# A minibinder against a Bacillales DUF192 domain-containing protein

A tryptophan on a loop marked one end of the binding site on this DUF192 domain-containing protein from Bacillales. Phenylalanines continued the nonpolar surface onto a short helix that also carried arginines.

Target: MNSLIRTIPYSIELADSFFKRLRGLMFRKVELKEEGLWIIPCNSIHMCFMNFSIDAVFLSKEGRIVRMVEDLKPWRFVKPIKNAYSVIELPSGTIKRHDLKIGEIIKI

Starting 76-residue minibinder: MKLGAASAAFFASASGDLSEEERFMAEMVMYEFDRTSPEEQREFLELMEKSLEKIKRKALARFFKEFVEFYKARNQ

Predicted complex (target, then binder):
Amino acid sequence: MNSLIRTIPYSIELADSFFKRLRGLMFRKVELKEEGLWIIPCNSIHMCFMNFSIDAVFLSKEGRIVRMVEDLKPWRFVKPIKNAYSVIELPSGTIKRHDLKIGEIIKI
Amino acid sequence: MKLGAASAAFFASASGDLSEEERFMAEMVMYEFDRTSPEEQREFLELMEKSLEKIKRKALARFFKEFVEFYKARNQ
């Protein structure tokens, strides 16, 4: 029962249009550094044309962590997650650095 | 997720050598691409074309090369 509310002290950009969701971080050469991308609506990830790994945190409509993937590599895929409504793409290692847990609520 | 008729026909003809995972990824890209503006599409195609040689998986490299050709032909 993880009711803890978490705030990640990073600059999070919102991707809520078709192009923003499509482009995401594709073709970007420089890794994320204390920044991230919040993709809404979204329940899956493709890493096509990515040049670096990321940590992916899938959220319910209520903002609760329902799935996490550490160090997701370029050209990998996460199949649609039934109860996920959005995903936050974060620098690789962020999940461990901030000790994120399934069931916690992310406040952006 | 539903492609339009022309995109679906291209996908069916070009995706035969892709794995199941690769087909899902390619279809997601096409679905969202089809819903972007012509100007955004041109920008995206240029970036994709410059990145083709970096694709390690030959089936994916061929698919995305054909993707670029297909969409450029439609924009003449």

All structures and effects on binding were computed by a predictive model, and none was measured.

Binder helix 2 ran from target F77 past H46 to L22 and F18. Helix 3 covered target F19, F27 and F49, while the following loop and helix 4 met F49 and the tryptophan, W75. Every substitution was in the binder, and each variant was made from the running best, initially the starting design.

## 1. F24Y

F24, in helix 2, rested against target F77. The prediction for F24Y was essentially no change from the running best, and it was not kept. Tyrosine made the same contact, suggesting that its hydroxyl added little here.

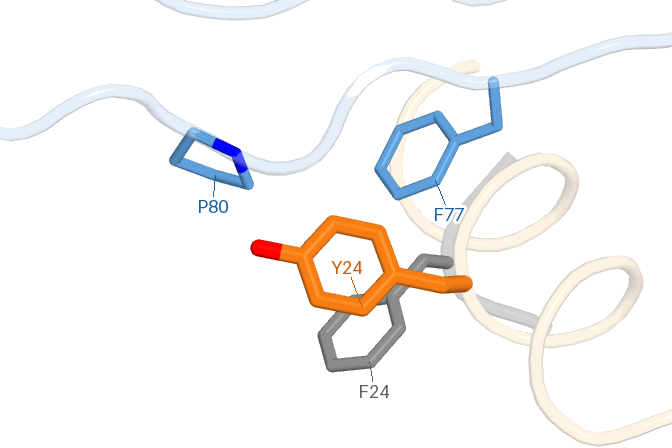
F24Y near target F77 and P80, with the old side chain gray, the new one orange and target residues blue. Here and below, any dashes link polar atoms that lie close in one sampled model; the discussion ignores those that don't recur across predictions.

## 2. E32L/M48K/L60F

E32 in helix 2 touched target L22, M48 in helix 3 met F27 and F49, and L60 in helix 4 met W75. The combination was predicted to be highly detrimental to binding and was dropped. The binder could not be placed reliably. Burying lysine's charge between aromatic rings was a plausible cause, though it was not tested alone.

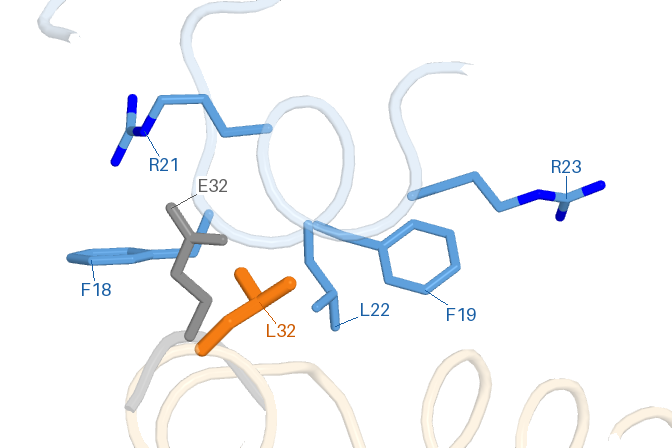
E32L, laid onto the earlier design's pose, near target F18, R21 and L22.

## 3. Y31K/E40Y

Y31 in helix 2 grazed target F18, and E40 in helix 3 lay against F19. The binder carrying Y31K/E40Y roughly matched the running best in predicted binding and was not kept. K31 made no stable contact and Y40 stayed on target F19, so neither position seemed to need a ring.

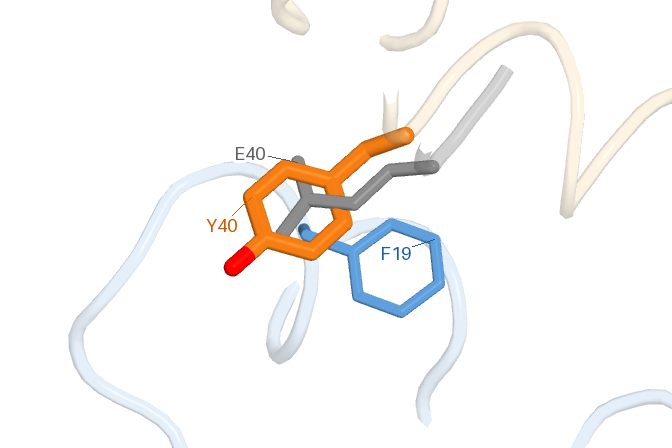
E40Y beside target F19.

## 4. E21F/M25W/F44N

In helix 2, E21 touched target F77, and M25 met H46, C48 and F77. F44, in helix 3, spanned target F19, L22, M26 and F27. In this variant the modelled interaction was greatly weakened, and it was discarded. No trustworthy pose emerged. Asparagine may have left a nonpolar patch uncovered, or the new rings may have crowded the interface.

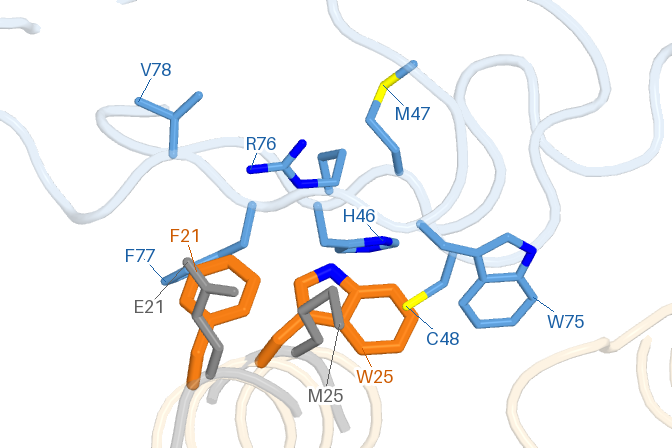
M25W and E21F, laid onto the earlier design's pose, near target H46, C48, W75 and F77.

## 5. V29N/E40M

V29, in helix 2, sat against target L22 and H46, and E40 against F19. The V29N/E40M form was predicted to perform worse than the running best and was dropped. N29 hydrogen-bonded to target H46 but left L22, binder M28 lost H46, and M40 stayed on F19. The hydrogen bond perhaps failed to repay the lost nonpolar packing.

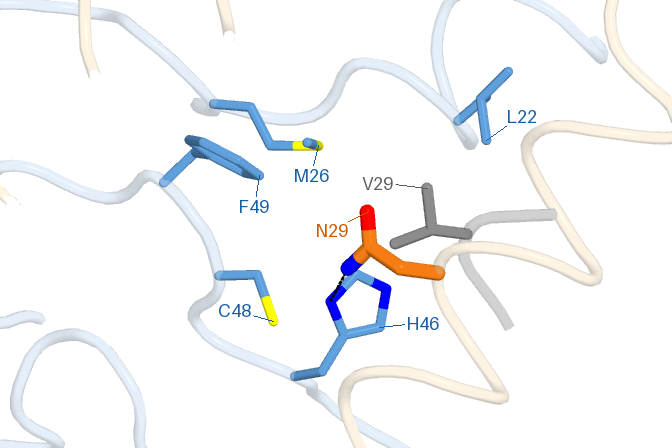
V29N near target L22, M26 and H46.

## 6. R35L

R35, late in helix 2, leaned on target F18. Computed binding showed little change from the running best, which stood. Leucine kept that contact, while binder E32 gained a hydrogen bond to target H46 and binder M25 lost its contact there. The target ring probably needed only the side chain's hydrocarbon portion.

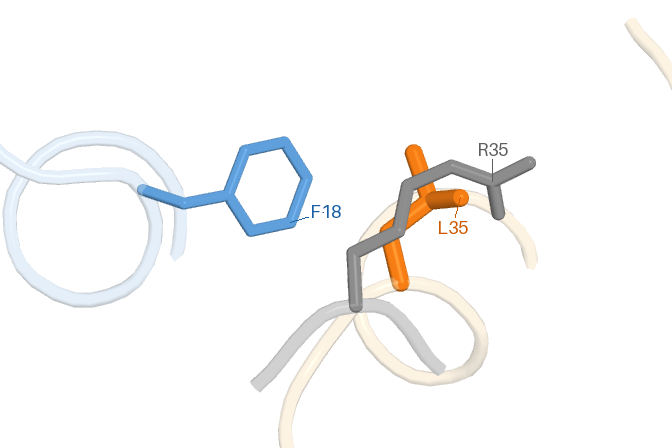
R35L beside target F18.

## 7. R35K/I55V

R35 touched target F18, and I55, in the loop after helix 3, touched F49 and W75. R35K/I55V was predicted to be beneficial for binding and became the running best. Both smaller residues kept their partners, so the contacts did not explain the gain.

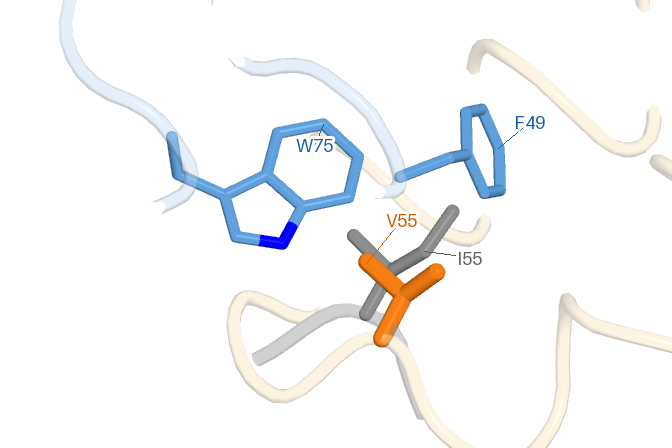
I55V beside target F49 and W75.

## 8. E32D/E43Q/M48Q

E32 met target L22, while in helix 3 E43 met F19 and M48 met F27 and F49. The binder carrying these substitutions underperformed the running best in predicted binding and was set aside. D32 and Q48 kept their partners, but Q43 only brushed target F19. That loosening, or a polar amide between the rings at position 48, may have been responsible.

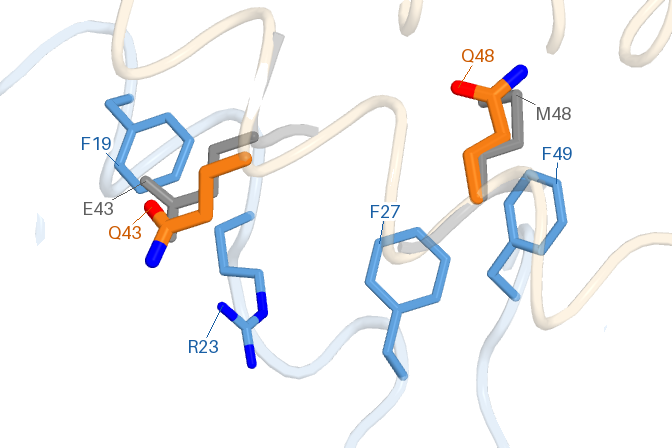
M48Q and E43Q near target F19, R23, F27 and F49.

## 9. E21D

In the running best, E21 had no consistent target contact. In the E21D variant the predicted interaction was strengthened, and it was carried forward. D21 settled against target F77 and binder F24 reached K79, although binder M25 lost H46. With charge unchanged, the shorter side chain probably fitted better beside this target loop.

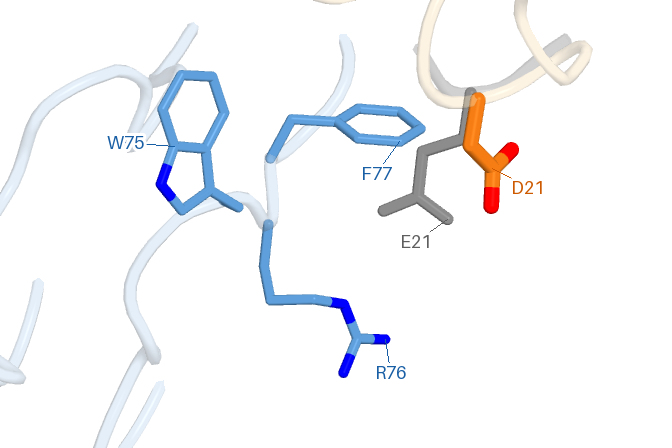
E21D near target W75, R76 and F77.

## 10. M28N/E43W

M28, in helix 2, lay along target S44, I45 and H46, and E43 touched F19. This form was predicted to perform far worse than the running best and was dropped. N28 merely skimmed target S44, while W43 lay against F19 and R23. Losing methionine's long nonpolar reach, or an acid near target R23, could have explained the decline.

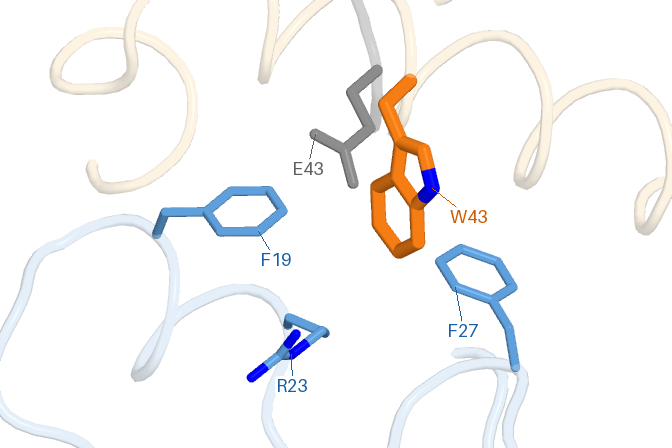
E43W near target F19, R23 and F27.

## 11. F33Y/S51V

F33 in helix 2 contacted target L22, and S51 in helix 3 contacted F27 and F49. The computed result was a regression from the running best, which stayed. Y33 hardly reached target L22, whereas V51 retained both rings. The added hydroxyl may have disturbed packing, or branched valine may have been too bulky for serine's place.

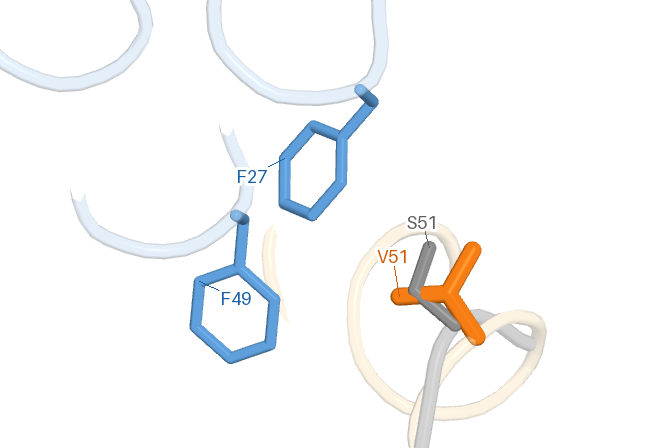
S51V beside target F27 and F49.

## 12. F24Y/E46G/K72R

F24 now touched target F77, K79 and P80. E46 in helix 3 and K72 in helix 4 had no lasting target contact. The combination was predicted to benefit binding and became the running best. Y24 kept target F77 and K79, and G46 and R72 remained off the interface. The contacts offered no explanation, and F24Y alone had been neutral in an earlier background.

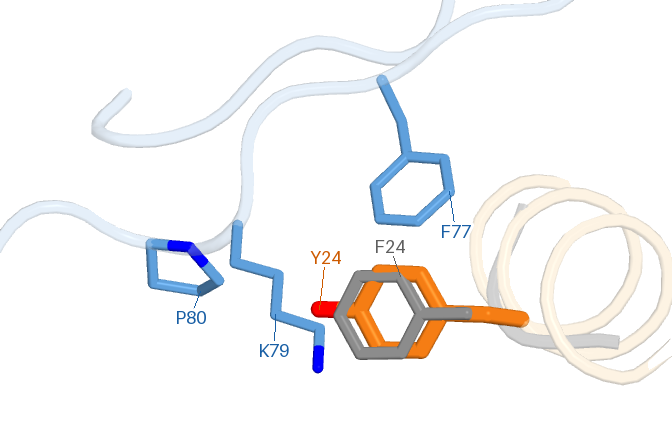
F24Y near target F77, K79 and P80.

## 13. M25L/E40L/F44Y

M25 reached target C48, W75, R76 and F77, E40 met F19, and F44 covered F19, L22, M26 and F27. This binder underperformed the running best in modelled binding and was not kept. L25 lost target R76, and L40 stayed on F19. Y44 hydrogen-bonded to the backbone of target R23 but left M26 and F27, suggesting that its hydroxyl drew the ring away from useful packing.

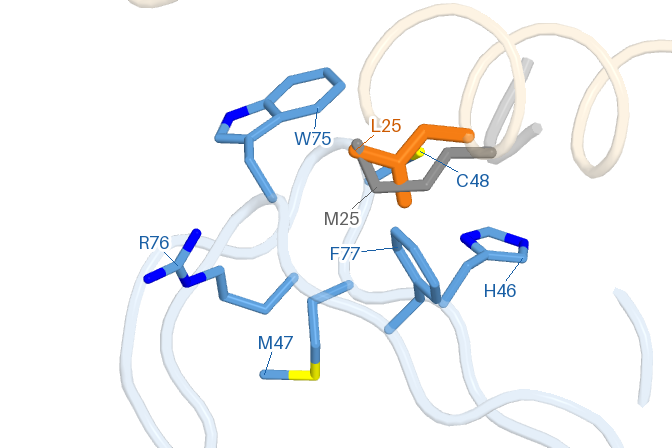
M25L near target C48, W75, R76 and F77.

## 14. M48V/F64W

M48 lay against target F27 and F49, and F64, in helix 4, against F49 and W75. In the M48V/F64W variant the computed interaction was strengthened, giving a new running best. V48 kept only target F49, while W64 covered C48 and F49. Binder D21 gained a salt bridge to target K79, and binder E22 replaced Y24 against F77. Pairing a smaller side chain with a larger one may have let the binder reseat.

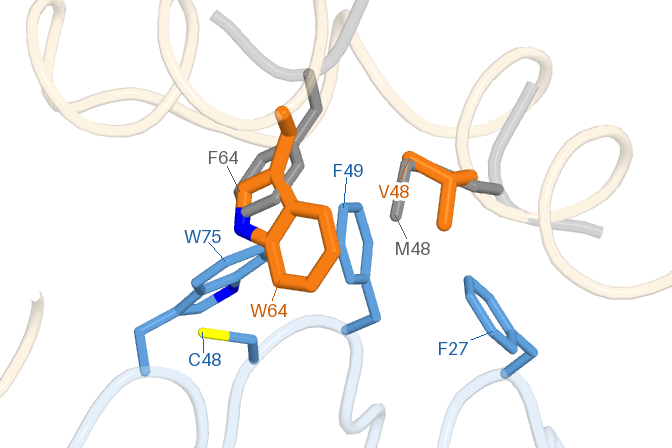
F64W and M48V near target F27, C48, F49 and W75.

## 15. K35N/K54N/W64V

K35 rested on target F18, K54 in helix 3 grazed N51 and W75, and W64 covered C48 and F49. This form was expected to bind far worse than the running best and was discarded. N35 kept target F18, N54 had no stable contact, and V64 retained only F49. The salt bridge from binder D21 to target K79 also disappeared. Removing the large ring was a plausible, unisolated cause.

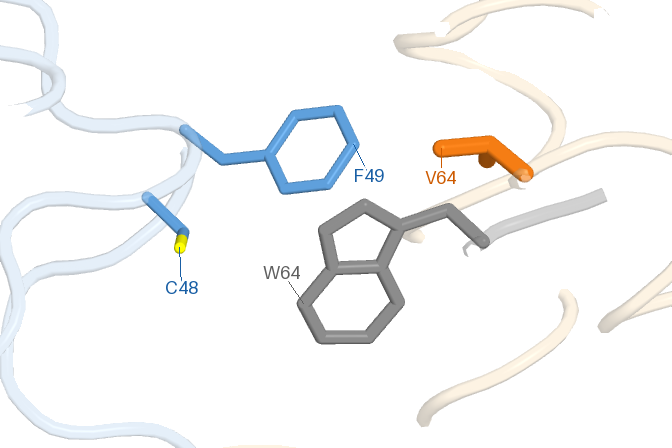
W64V beside target C48 and F49.

## 16. E32M/L47I

E32 now touched target F18, formed a salt bridge with R21 and hydrogen-bonded to the L22 backbone. L47, in helix 3, met target F27. The prediction was a large regression from the running best, and the pair was dropped. I47 kept its partner, and M32 kept its neighbours but neither polar bond. Binder D21 also lost target K79. Nonpolar contact probably could not replace the carboxylate, though isoleucine's branching may have contributed.

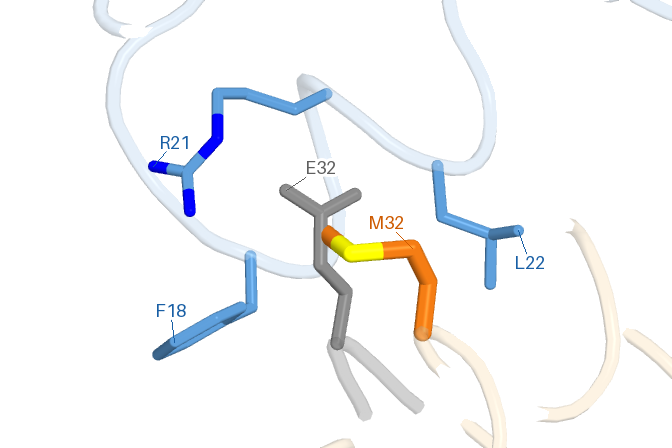
E32M near target F18, R21 and L22.

## 17. Y31N/F44V

Y31 lightly touched target F18, and F44 sat among L22, M26 and F27. Y31N/F44V was predicted to be strongly detrimental to binding and was not kept. N31 had no steady partner, V44 reached only target F19, and binder D21 again lost K79. Since Y31 had been replaced without evident cost in variant 3, losing the F44 ring was the likelier cause.

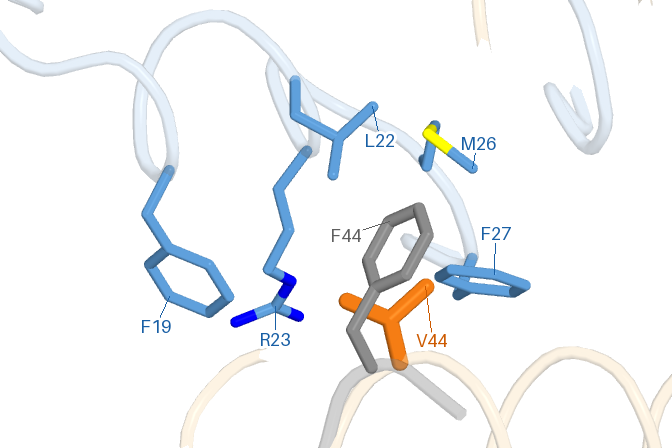
F44V near target F19, L22, M26 and F27.

## The best design

Variant 14 was the overall best, carrying E21D/F24Y/R35K/E46G/M48V/I55V/F64W/K72R. Its predicted binding was far better than the starting design's, and its interface was modelled with confidence.

Final sequence: MKLGAASAAFFASASGDLSEDERYMAEMVMYEFDKTSPEEQREFLGLVEKSLEKVKRKALARFWKEFVEFYRARNQ

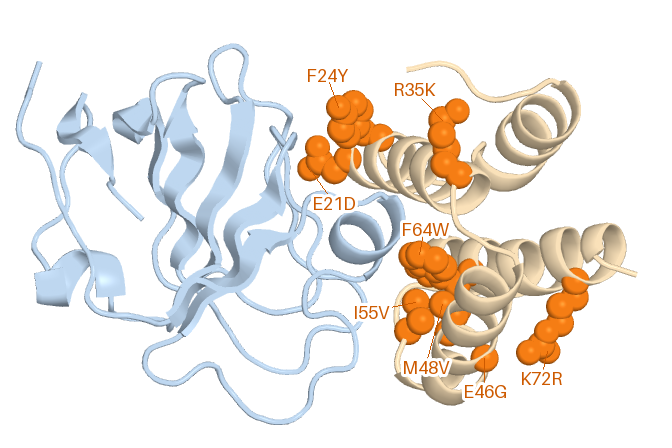
The final complex, with the target pale blue, the binder pale orange and side chains that differ from the start as orange spheres.

## What this target wants from a binder

The predictions favored a nonpolar centre, with binder F44 on target L22, M26 and F27, and binder W64, introduced together with V48, on C48 and F49. Binder M25, V29, F33, L47, V55 and L60 extended that packing from target L22 to W75 and F77, with the small S51 beside F27 and F49.

Around this centre they favored acids facing the target's basic residues: binder E32 at R21, E43 at R23, and E20 and D21 at K79. E21D was the only gain traced to a single substitution. Binder positions 31, 35 and 40 appeared more tolerant.

The predictions disfavored variants that shrank the rings at binder positions 44 or 64, added a hydroxyl at 33 or 44, put polar side chains at 28, 29 or 48, or replaced E32 or E43. Each of those changes came with others, so these cautions remained inferences.